The target here was a phosphotyrosine protein phosphatase I domain-containing protein, and the chain used may be one domain of it. Enzymes of this family remove phosphate from phosphorylated tyrosines. The binder was a minibinder of 91 residues. Every structure and every verdict on binding below was computed; nothing was measured at the bench.

Target sequence: MLPYRSILFVCDANTCRSPMAEAMLKKMLAGFEEKAKEVKVCSAGIGSQARDNSAITFDVRFLLKADGIDVEDLRSKDLKRHKELLEEADLVLTMSQEQKRRVHLLPEADGKGIFTLKEFVGEAGDIADPFGRGDAAYIQCRDEIKMCLEKLIPRLLPNTSQ

Starting binder sequence: MKKKKNEEAIKELNKEIDKIIEALDEGDIVEVQFALNELYDILEKKFSSKTARKIVFKYAKRIERNIKDKKIVKKIVKKLRKYIKFLKDEE

Backbone model:
């Protein structure tokens, strides 16, 4: 039995960091055995201005396409309007401590495993919002998420030799 | 027809540019971000002119890169509106 079957990534707007984590993890899991494909991966936003159906940031789509991942049809979700995602999640992974704090304010968070992605994999700090910080910030964000997801895989698939 | 599809894309671009201007006037940087994301989506999915797409994209990237300097961003947005108006008239 898998230790986690439903993963929810959370950032502020669900247009950059959390959809990137969602798409990358789905791609990584697809490279494993069929049982790993039973892991449901979703993402949502917890920011005060989060909303449904917003477009994903171009830099994210560009970087993911270069990795063979197409998220053209992925649109944002406001977690406050889709609390079933939180109810269904076995593990909630936020991009920052502030987002973690905000998720805990929802009644549906009670008793849930809620961590930042970095702390869950034993890393310090937050995954910063790259917006307005230049093209290199998006690459750094992608690389930081990738490193964390590589450390996450053994936690999701504990008997995998790889 | 391609010309009719471009007219619709131009309308959508102008709508997002209007949202950017309104958000800048209100000091709402998060709304600028949302509008920029839609602008990029329109450029990738609905706008057929390769040259216009590159130019509008360049302006959109300049807005994002300068987002902390409201004075600079307002100048860039003004140029983007003029280009979109020029592009519409060139049809």
């Amino acid at each position: 039995m898998l230790p986690y079957r439903s993963i929810l990534f959370v950032c502020d707007a669900n247009t950059c960091r959390s959809p990137m984590a969602e798409a990358m993890l789905k791609k990584m899991l697809a490279g494993f055995e069929e049982k790993a494909k039973e892991v449901k991966v979703c993402s949502a936003g917890i920011g005060s201005q989060a909303r449904d159906n917003s477009a994903i940031t171009f830099d994210v789509r560009f970087l993911l396409k270069a990795d063979g991942i197409d998220v053209e049809d992925l649109r944002s979700k406001d977690l406050k309007r889709h609390k079933e995602l939180l109810e269904e999640a076995d593990l909630v992974l936020t991009m920052s401590q502030e987002q973690k704090r905000r998720v805990h304010l929802l009644p549906e968070a009670d008793g849930k495993g809620i961590f930042t992605l970095k702390e869950f994999v034993g890393e310090a700090g937050d995954i910063a919002d790259p917006f307005g910080r230049g093209d290199a910030a998006y690459i750094q964000c992608r690389d930081e998420i990738k490193m964390c997801l590589e450390k996450l895989i053994p936690r999701l698939l504990p008997n995998t030799s790889q | 027809m391609k010309k009719k599809k471009n007219e619709e894309a131009i309308k959508e671009l102008n709508k997002e540019i209007d949202k950017i201007i309104e958000a800048l006037d209100e000091g709402d940087i998060v709304e600028v971000q949302f509008a920029l994301n839609e602008l990029y989506d329109i450029l990738e999915k609905k706008f057929s002119s390769k040259t216009a797409r590159k130019i509008v994209f360049k302006y959109a990237k300049r807005i994002e890169r300068n987002i902390k300097d409201k004075k600079i961003v307002k100048k860039i947005v003004k140029k983007l509106r003029k280009y979109i108006k020029f592009l519409k008239d060139e049809e």

The site on the target combined several kinds of surface. Its helices offered the aromatic residues F58, F62 and Y138, the acids D59 and D135, and the bases R61 and K65. Its loops added A13, T15, Q49, R51, N53, S54, A55, I56, T57, E72, R75 and the aromatic F131. The binder met this surface mainly with its second and third helices. At each step below, substitutions were made in the best design so far, called the baseline, and the result was compared with it.

The first step was D41A, in helix 2 of the binder. For D41A, the model expected binding to rise. D41 had packed on the target's A55 and formed a salt bridge with its R75; A41 only grazed A55 and R61. The pose shifted, and elsewhere the binder's L36 came to rest on the target's F58, while the N37 side chain reached I56 and hydrogen-bonded to the backbone of F58. A plausible inference is that the small alanine allowed this closer fit, with the binder's E38 still available to pair with R75. D41A was carried into the baseline.

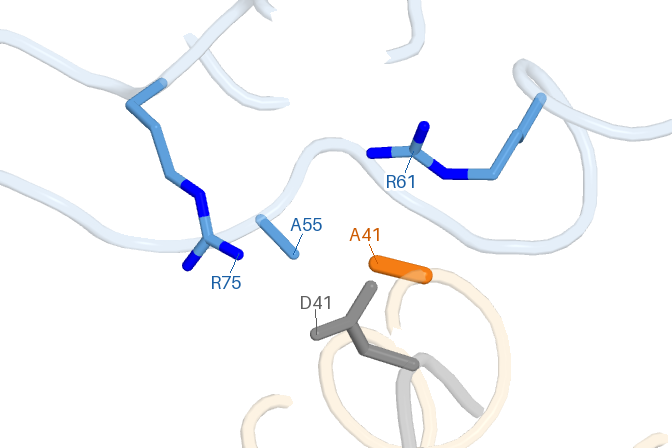
Close-up of D41A, with the old side chain in gray, the new one in orange and the target's A55, R61 and R75 in blue. Only one of the repeated predictions is pictured each time, with dashes for its possible hydrogen bonds; the discussion ignores those that don't recur across predictions.

The next step combined F57H, A60L and E64D, all in helix 3. Tested together, F57H, A60L and E64D were predicted to come out behind the baseline. F57 had packed on the target's F58 and F62, and H57 kept only F62. L60 still packed on F58, as A60 had, and D64 stayed near F58 and the like-charged D59. Elsewhere, the binder's K61 lost its salt bridge with D59. The weaker aromatic contact at position 57 may have contributed, but the three substitutions were not separated. The baseline stayed as it was.

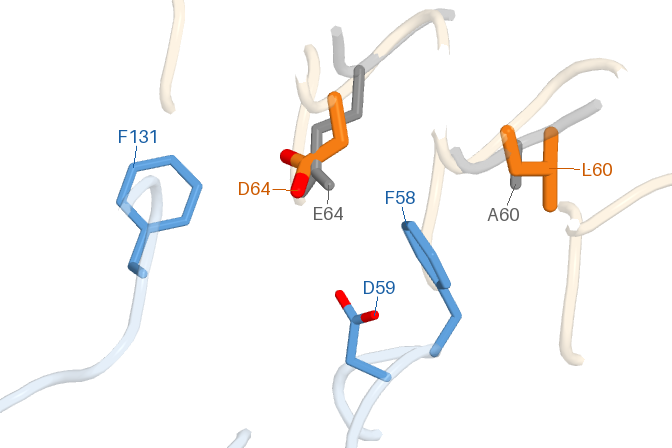
Close-up of E64D and A60L, with the target's F58, D59 and F131.

V30N and F34E came next, both in helix 2. In the V30N and F34E variant, the modelled bond with the target was far weaker than in the baseline. V30 had only brushed Q49 and R51, while F34 had packed on R51 and S54. The variant gave no reliable placement against the target, so there were no new contacts to read. Replacing two hydrophobic side chains with polar or charged ones may have cost too much, though the pair cannot show which one mattered. The baseline was kept.

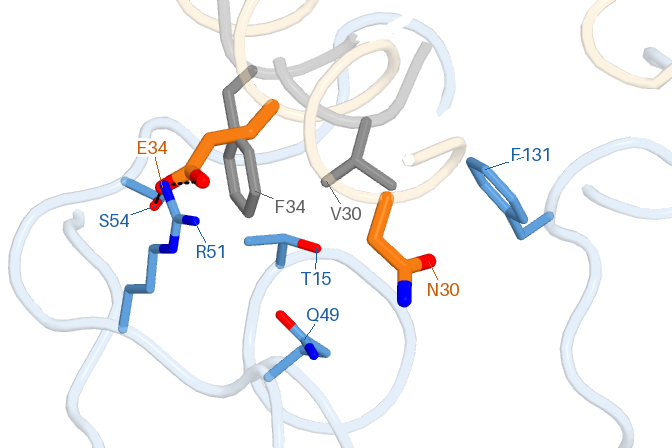
Close-up of F34E and V30N, with the target's T15, Q49, R51, S54 and F131.

The following step paired F34W with E38F, again in helix 2. Here F34W and E38F lowered predicted binding by a wide margin. F34 had packed on R51 and S54, and E38 had held a salt bridge with the target's R75. The model could not settle on a pose for the variant. Phenylalanine has no charge with which to answer R75, which is a likely part of the loss, but the larger W34 was changed at the same time and its share is unknown. The baseline did not change.

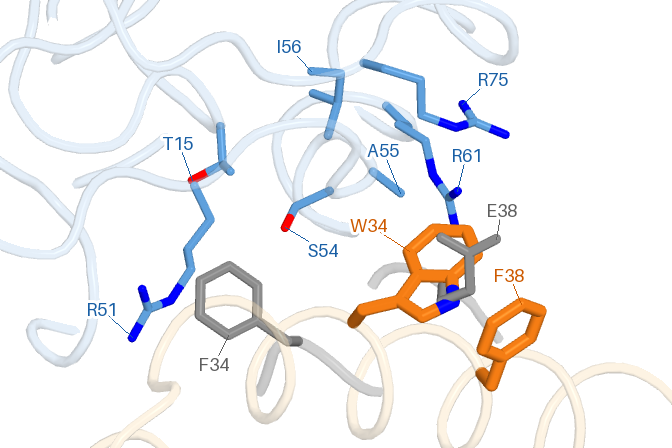
Close-up of F34W and E38F, with the target's T15, R51, S54, A55, I56, R61 and R75.

E31M and E38K were then introduced together in helix 2. Once E31M and E38K were in the sequence, predicted affinity was far lower. In the baseline, E31 had paired with the target's R51 and E38 with its R75. M31 is uncharged and K38 carries the same charge as R75, so both salt bridges were ruled out. That is a reasonable explanation for the absence of a dependable pose, although the two effects were not isolated. The variant was set aside.

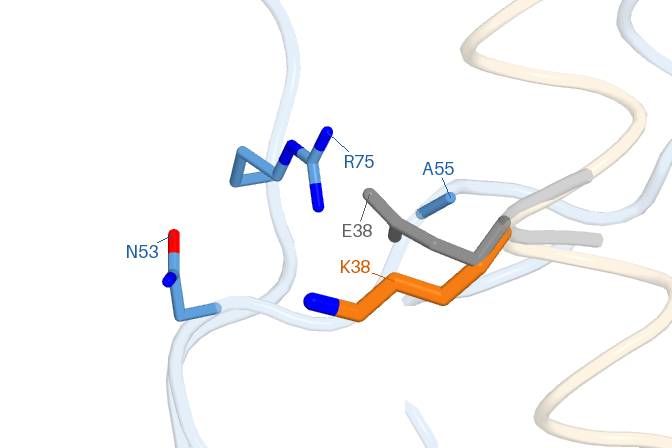
Close-up of E38K, with the variant laid onto the earlier design's pose, and the target's N53, A55 and R75.

K61R, in helix 3, was tried alone. Binder with K61R: a predicted hit comparable to the baseline. K61 had packed on F58 and formed salt bridges with the target's D59 and D135. R61 kept both salt bridges and packed on G134 instead of F58. Since lysine and arginine carry the same positive charge, it is no surprise that the swap made little difference. With no gain to bank, K61 stayed in the baseline.

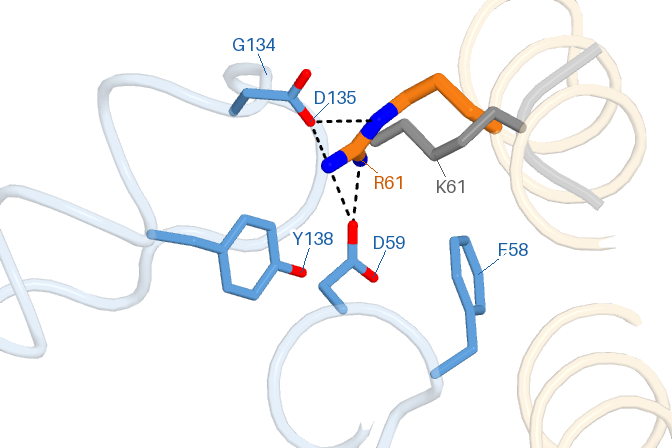
Close-up of K61R, with the target's F58, D59, G134, D135 and Y138.

The next pair was A41N and K45E, in helix 2. For A41N with K45E, the model expected binding to fall. A41 had barely met A55 and R61; N41 packed on A55. K45 had packed on the target's E72, and E45 held no steady contact, as might be expected of two negative charges facing each other. F34 gained A13 and T15, but L36 lost its packing on F58 and N37 its hydrogen bond to the F58 backbone. How much each substitution contributed is unresolved. The baseline carried on unchanged.

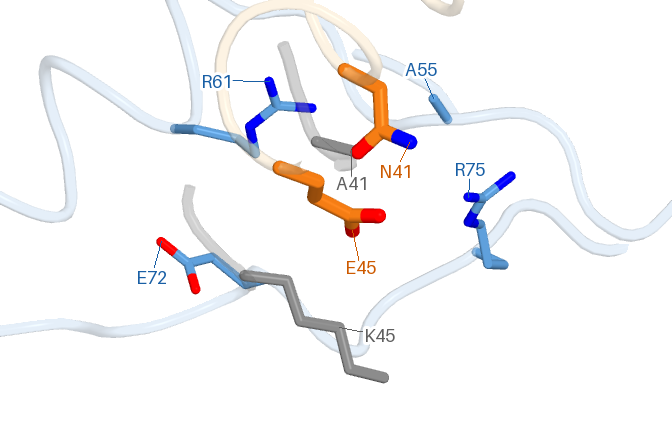
Close-up of A41N and K45E, with the target's A55, R61, E72 and R75.

E44Q in helix 2 and R53H in helix 3 followed. Tested together, E44Q and R53H were predicted to come out ahead of the baseline. E44 had packed on and paired with the target's R61, but it also sat near the like-charged D70. Q44 gave up that salt bridge and packed on R61 and K65. R53 had been close to the like-charged K65, and H53 made only slight contact with F62. Relief of these two repulsions may explain the gain, though the substitutions were not tested apart. Both entered the baseline.

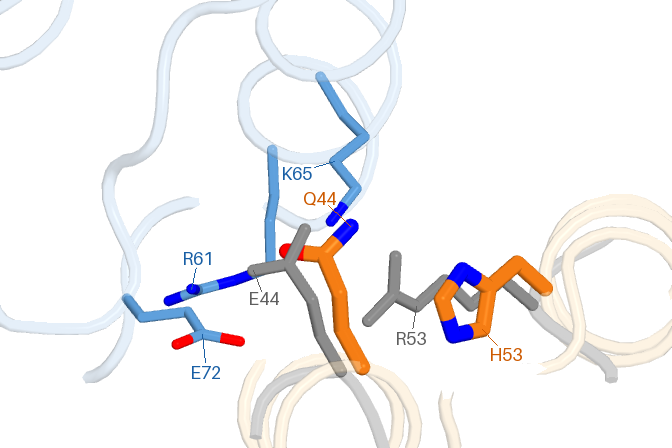
Close-up of E44Q and R53H, with the target's R61, K65 and E72.

Three helix 3 substitutions came next: K54E, A60G and E64A. In the K54E, A60G and E64A variant, the modelled bond with the target was far weaker than in the baseline. K54 had scarcely met F62, while A60 and E64 had both packed on F58. None of the replacements held a steady contact. Elsewhere, L36 and N37 also lost their contacts with F58. The trimmed side chains at 60 and 64 probably left F58 poorly covered, but no single substitution can be blamed. The baseline remained in place.

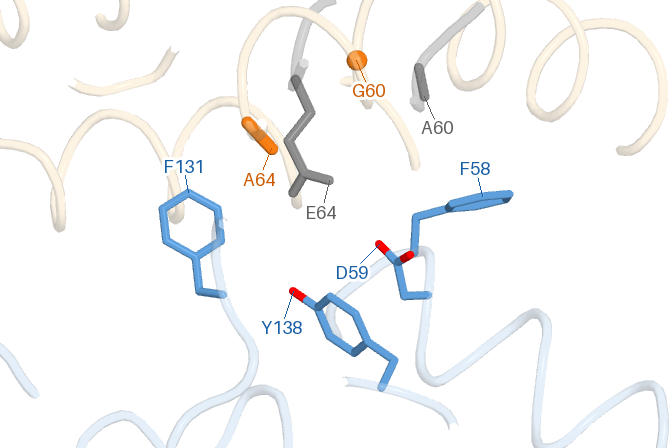
Close-up of E64A and A60G, with the target's F58, D59, F131 and Y138.

The next step joined F34Y in helix 2 with K54R and E64R in helix 3. Here F34Y, K54R and E64R raised predicted binding. Y34 kept the packing of F34 on R51 and S54, and R54 made no steady contact. The largest change was at 64. E64 had packed on F58 beside the like-charged D59, whereas R64 packed on F58 and Y138 and formed salt bridges with D59 and D135. K61 lost its own salt bridges with those acids, while R65 gained one with D135. The reversal of charge at 64 is the likeliest source of the gain, but the step did not isolate it. All three substitutions joined the baseline.

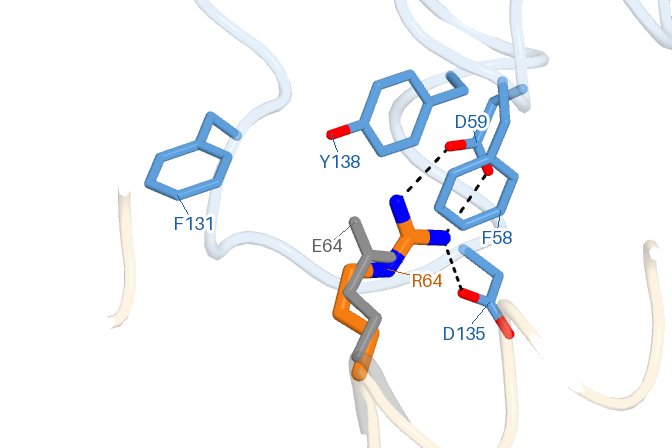
Close-up of E64R, with the target's F58, D59, F131, D135 and Y138.

A60Y, in helix 3, was a single substitution. Once A60Y was in the sequence, predicted affinity was far lower. Y60 still packed on F58, as A60 had, and even added a hydrogen bond to the F58 backbone. Yet L36 and N37 lost their own contacts with F58, and Y40 lost F62. The inference is that tyrosine was too bulky for this position and displaced its neighbours. A60 was retained.

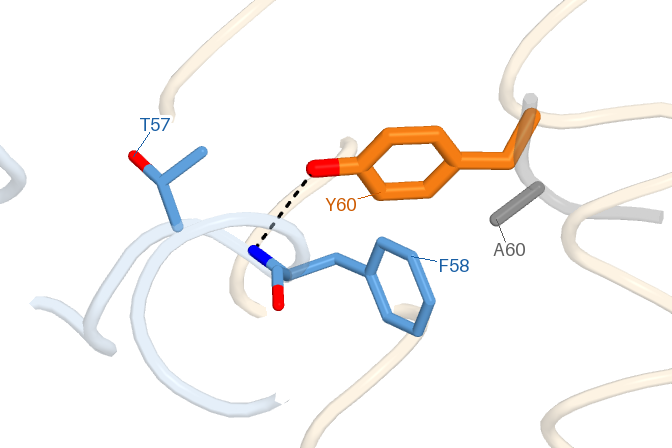
Close-up of A60Y, with the target's T57 and F58.

L36F, in helix 2, was also tested alone. Binder with L36F: a much weaker predicted hit than the baseline. F36 packed on the target's F58 just as L36 had, so the direct contact does not explain the result. Around it, Y40 lost F62 and A41 lost R61, while Q44 exchanged its packing on R61 for a hydrogen bond. The larger ring may have disturbed the fit, but this is tentative. L36 was kept.

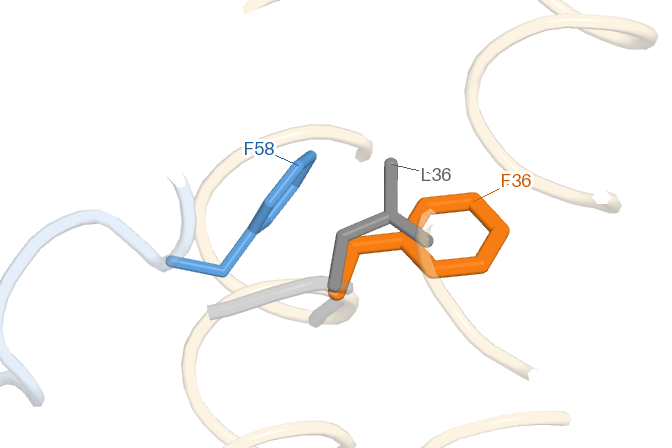
Close-up of L36F, with the target's F58.

Y40M in helix 2 and R64K in helix 3 were combined next. For Y40M with R64K, the model expected binding to fall sharply. Y40 had packed on F58, R61 and F62; M40 kept only F58. R64 had met F58 and Y138 and paired with both D59 and D135; K64 kept F58 and D59 alone. Both replacements therefore reached less of the target, and the loss cannot be divided between them. The baseline was not altered.

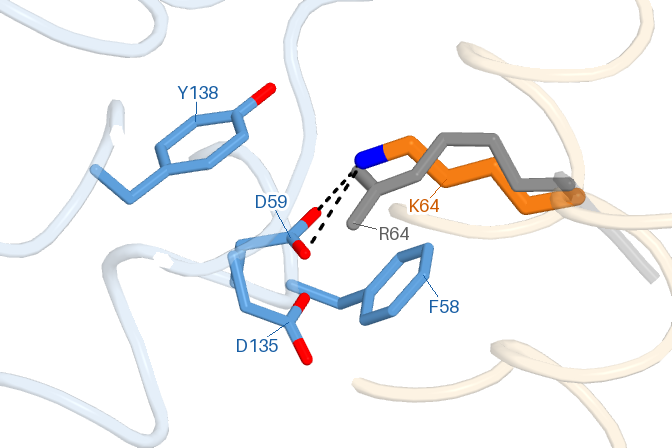
Close-up of R64K, with the target's F58, D59, D135 and Y138.

R64M then tested position 64 by itself. R64M was predicted to come out far behind the baseline. M64 packed on the target's F131 and gave up F58, Y138 and the salt bridges with D59 and D135. An uncharged side chain cannot pair with those acids, which is the simplest explanation for the drop. Because nothing else was changed, this step tied the loss to position 64 itself. R64 stayed.

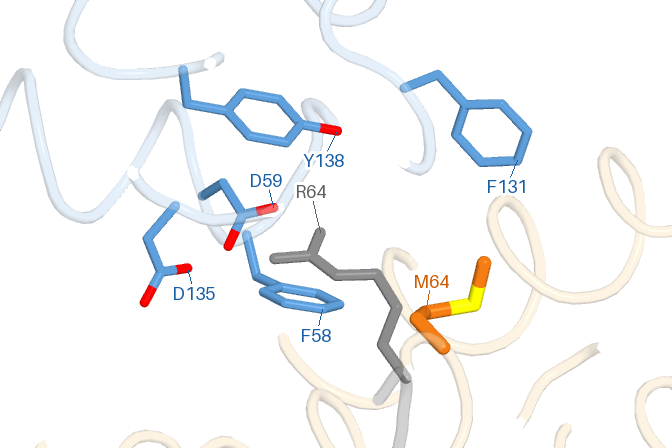
Close-up of R64M, with the target's F58, D59, F131, D135 and Y138.

N37L and K45R, both in helix 2, came as a pair. In the N37L and K45R variant, the modelled bond with the target was far weaker than in the baseline. N37 had packed on A55, I56 and T57 and hydrogen-bonded to the F58 backbone, while K45 had packed on E72. The variant had no trustworthy pose. The side chain of leucine cannot form that hydrogen bond, and R45 kept the positive charge, so N37L is the likelier culprit, though this is unproven. Both original residues were retained.

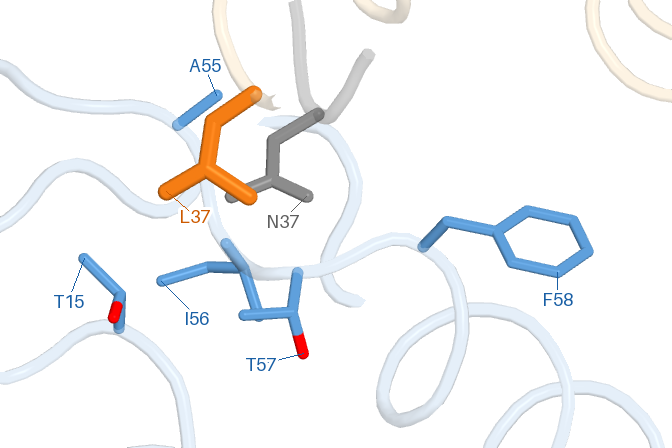
Close-up of N37L, with the target's T15, A55, I56, T57 and F58.

N37E returned to the same position alone. Here N37E lowered predicted binding by a wide margin. E37 kept the hydrogen bond to the F58 backbone and packed on T57 and F58, but it lost A55 and I56 and came close to the target's D59. Repulsion between those two negative charges is a likely reason. Keeping the hydrogen bond was evidently not enough in the model. N37 remained.

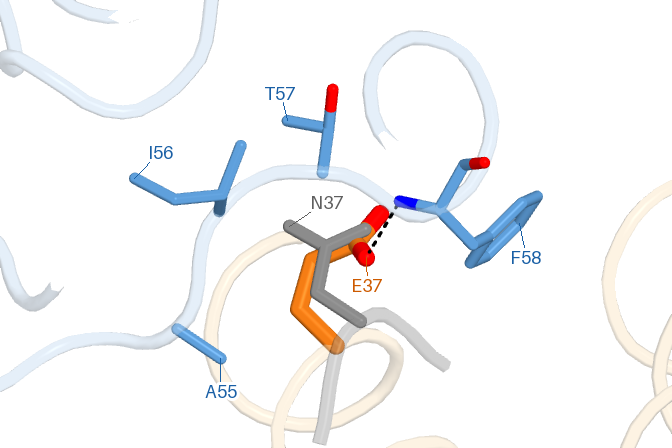
Close-up of N37E, with the target's A55, I56, T57 and F58.

E31P and E38D were then made together in helix 2. Once E31P and E38D were in the sequence, predicted affinity was far lower. E31 had paired with R51, and P31 merely skimmed Q49 and R51. E38 had packed on A55, hydrogen-bonded to its backbone and paired with R75. D38 kept the backbone hydrogen bond and met S54, but lost the salt bridge. Aspartate has the same charge on a shorter side chain, which may be why R75 was lost; proline's share is unresolved. The baseline stood.

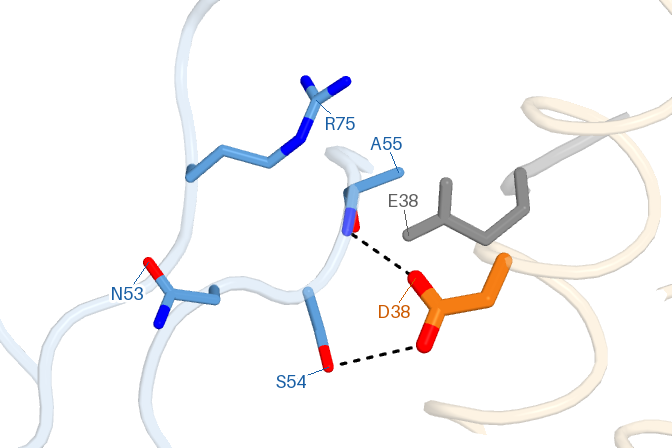
Close-up of E38D, with the target's N53, S54, A55 and R75.

The overall best was therefore the design reached with F34Y, K54R and E64R, which also carried D41A, E44Q and R53H. It was predicted to bind far better than the starting design.

Final binder sequence: MKKKKNEEAIKELNKEIDKIIEALDEGDIVEVQYALNELYAILQKKFSSKTAHRIVFKYAKRIRRNIKDKKIVKKIVKKLRKYIKFLKDEE

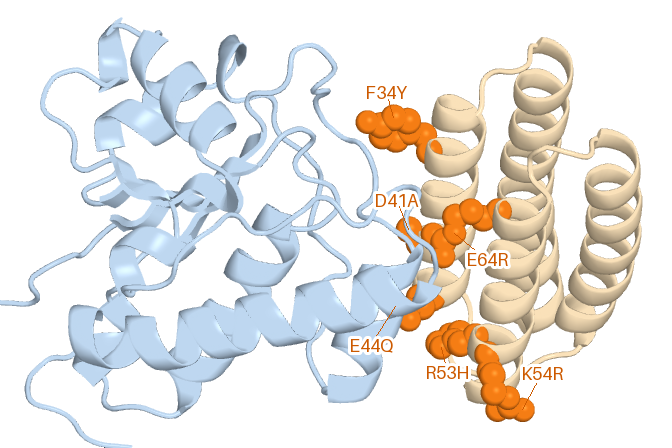
The whole final complex, with the target in pale blue, the binder in pale orange and the side chains that differ from the start as orange spheres.

What did this target want from a binder, as far as the predictions can say? They favored a snug, mostly hydrophobic cover over F58 and F62, built from L36, Y40, F57 and A60. Position 60 favored a small alanine: tyrosine alone was predicted to be far worse, and leucine and glycine appeared only in losing combinations. Position 36 favored leucine over phenylalanine. Beside this patch, N37 suited a polar, uncharged side chain that could hydrogen-bond to the F58 backbone without bringing a negative charge near D59.

Charge had to be matched to its surroundings. The acids D59 and D135 favored positive side chains, most clearly arginine at 64, with R65 and either lysine or arginine at 61 in support. The bases R51 and R75 appeared to favor glutamate at 31 and 38, although those positions were never changed alone. A positive residue at 45 suited E72, again with that doubt. Position 34 tolerated phenylalanine or tyrosine, while glutamate and tryptophan there appeared only in losing pairs. The predictions advise against placing like charges together, crowding the helix beside F58, or judging a substitution by its own contacts alone, since several losing variants kept or gained a contact while their neighbours lost theirs.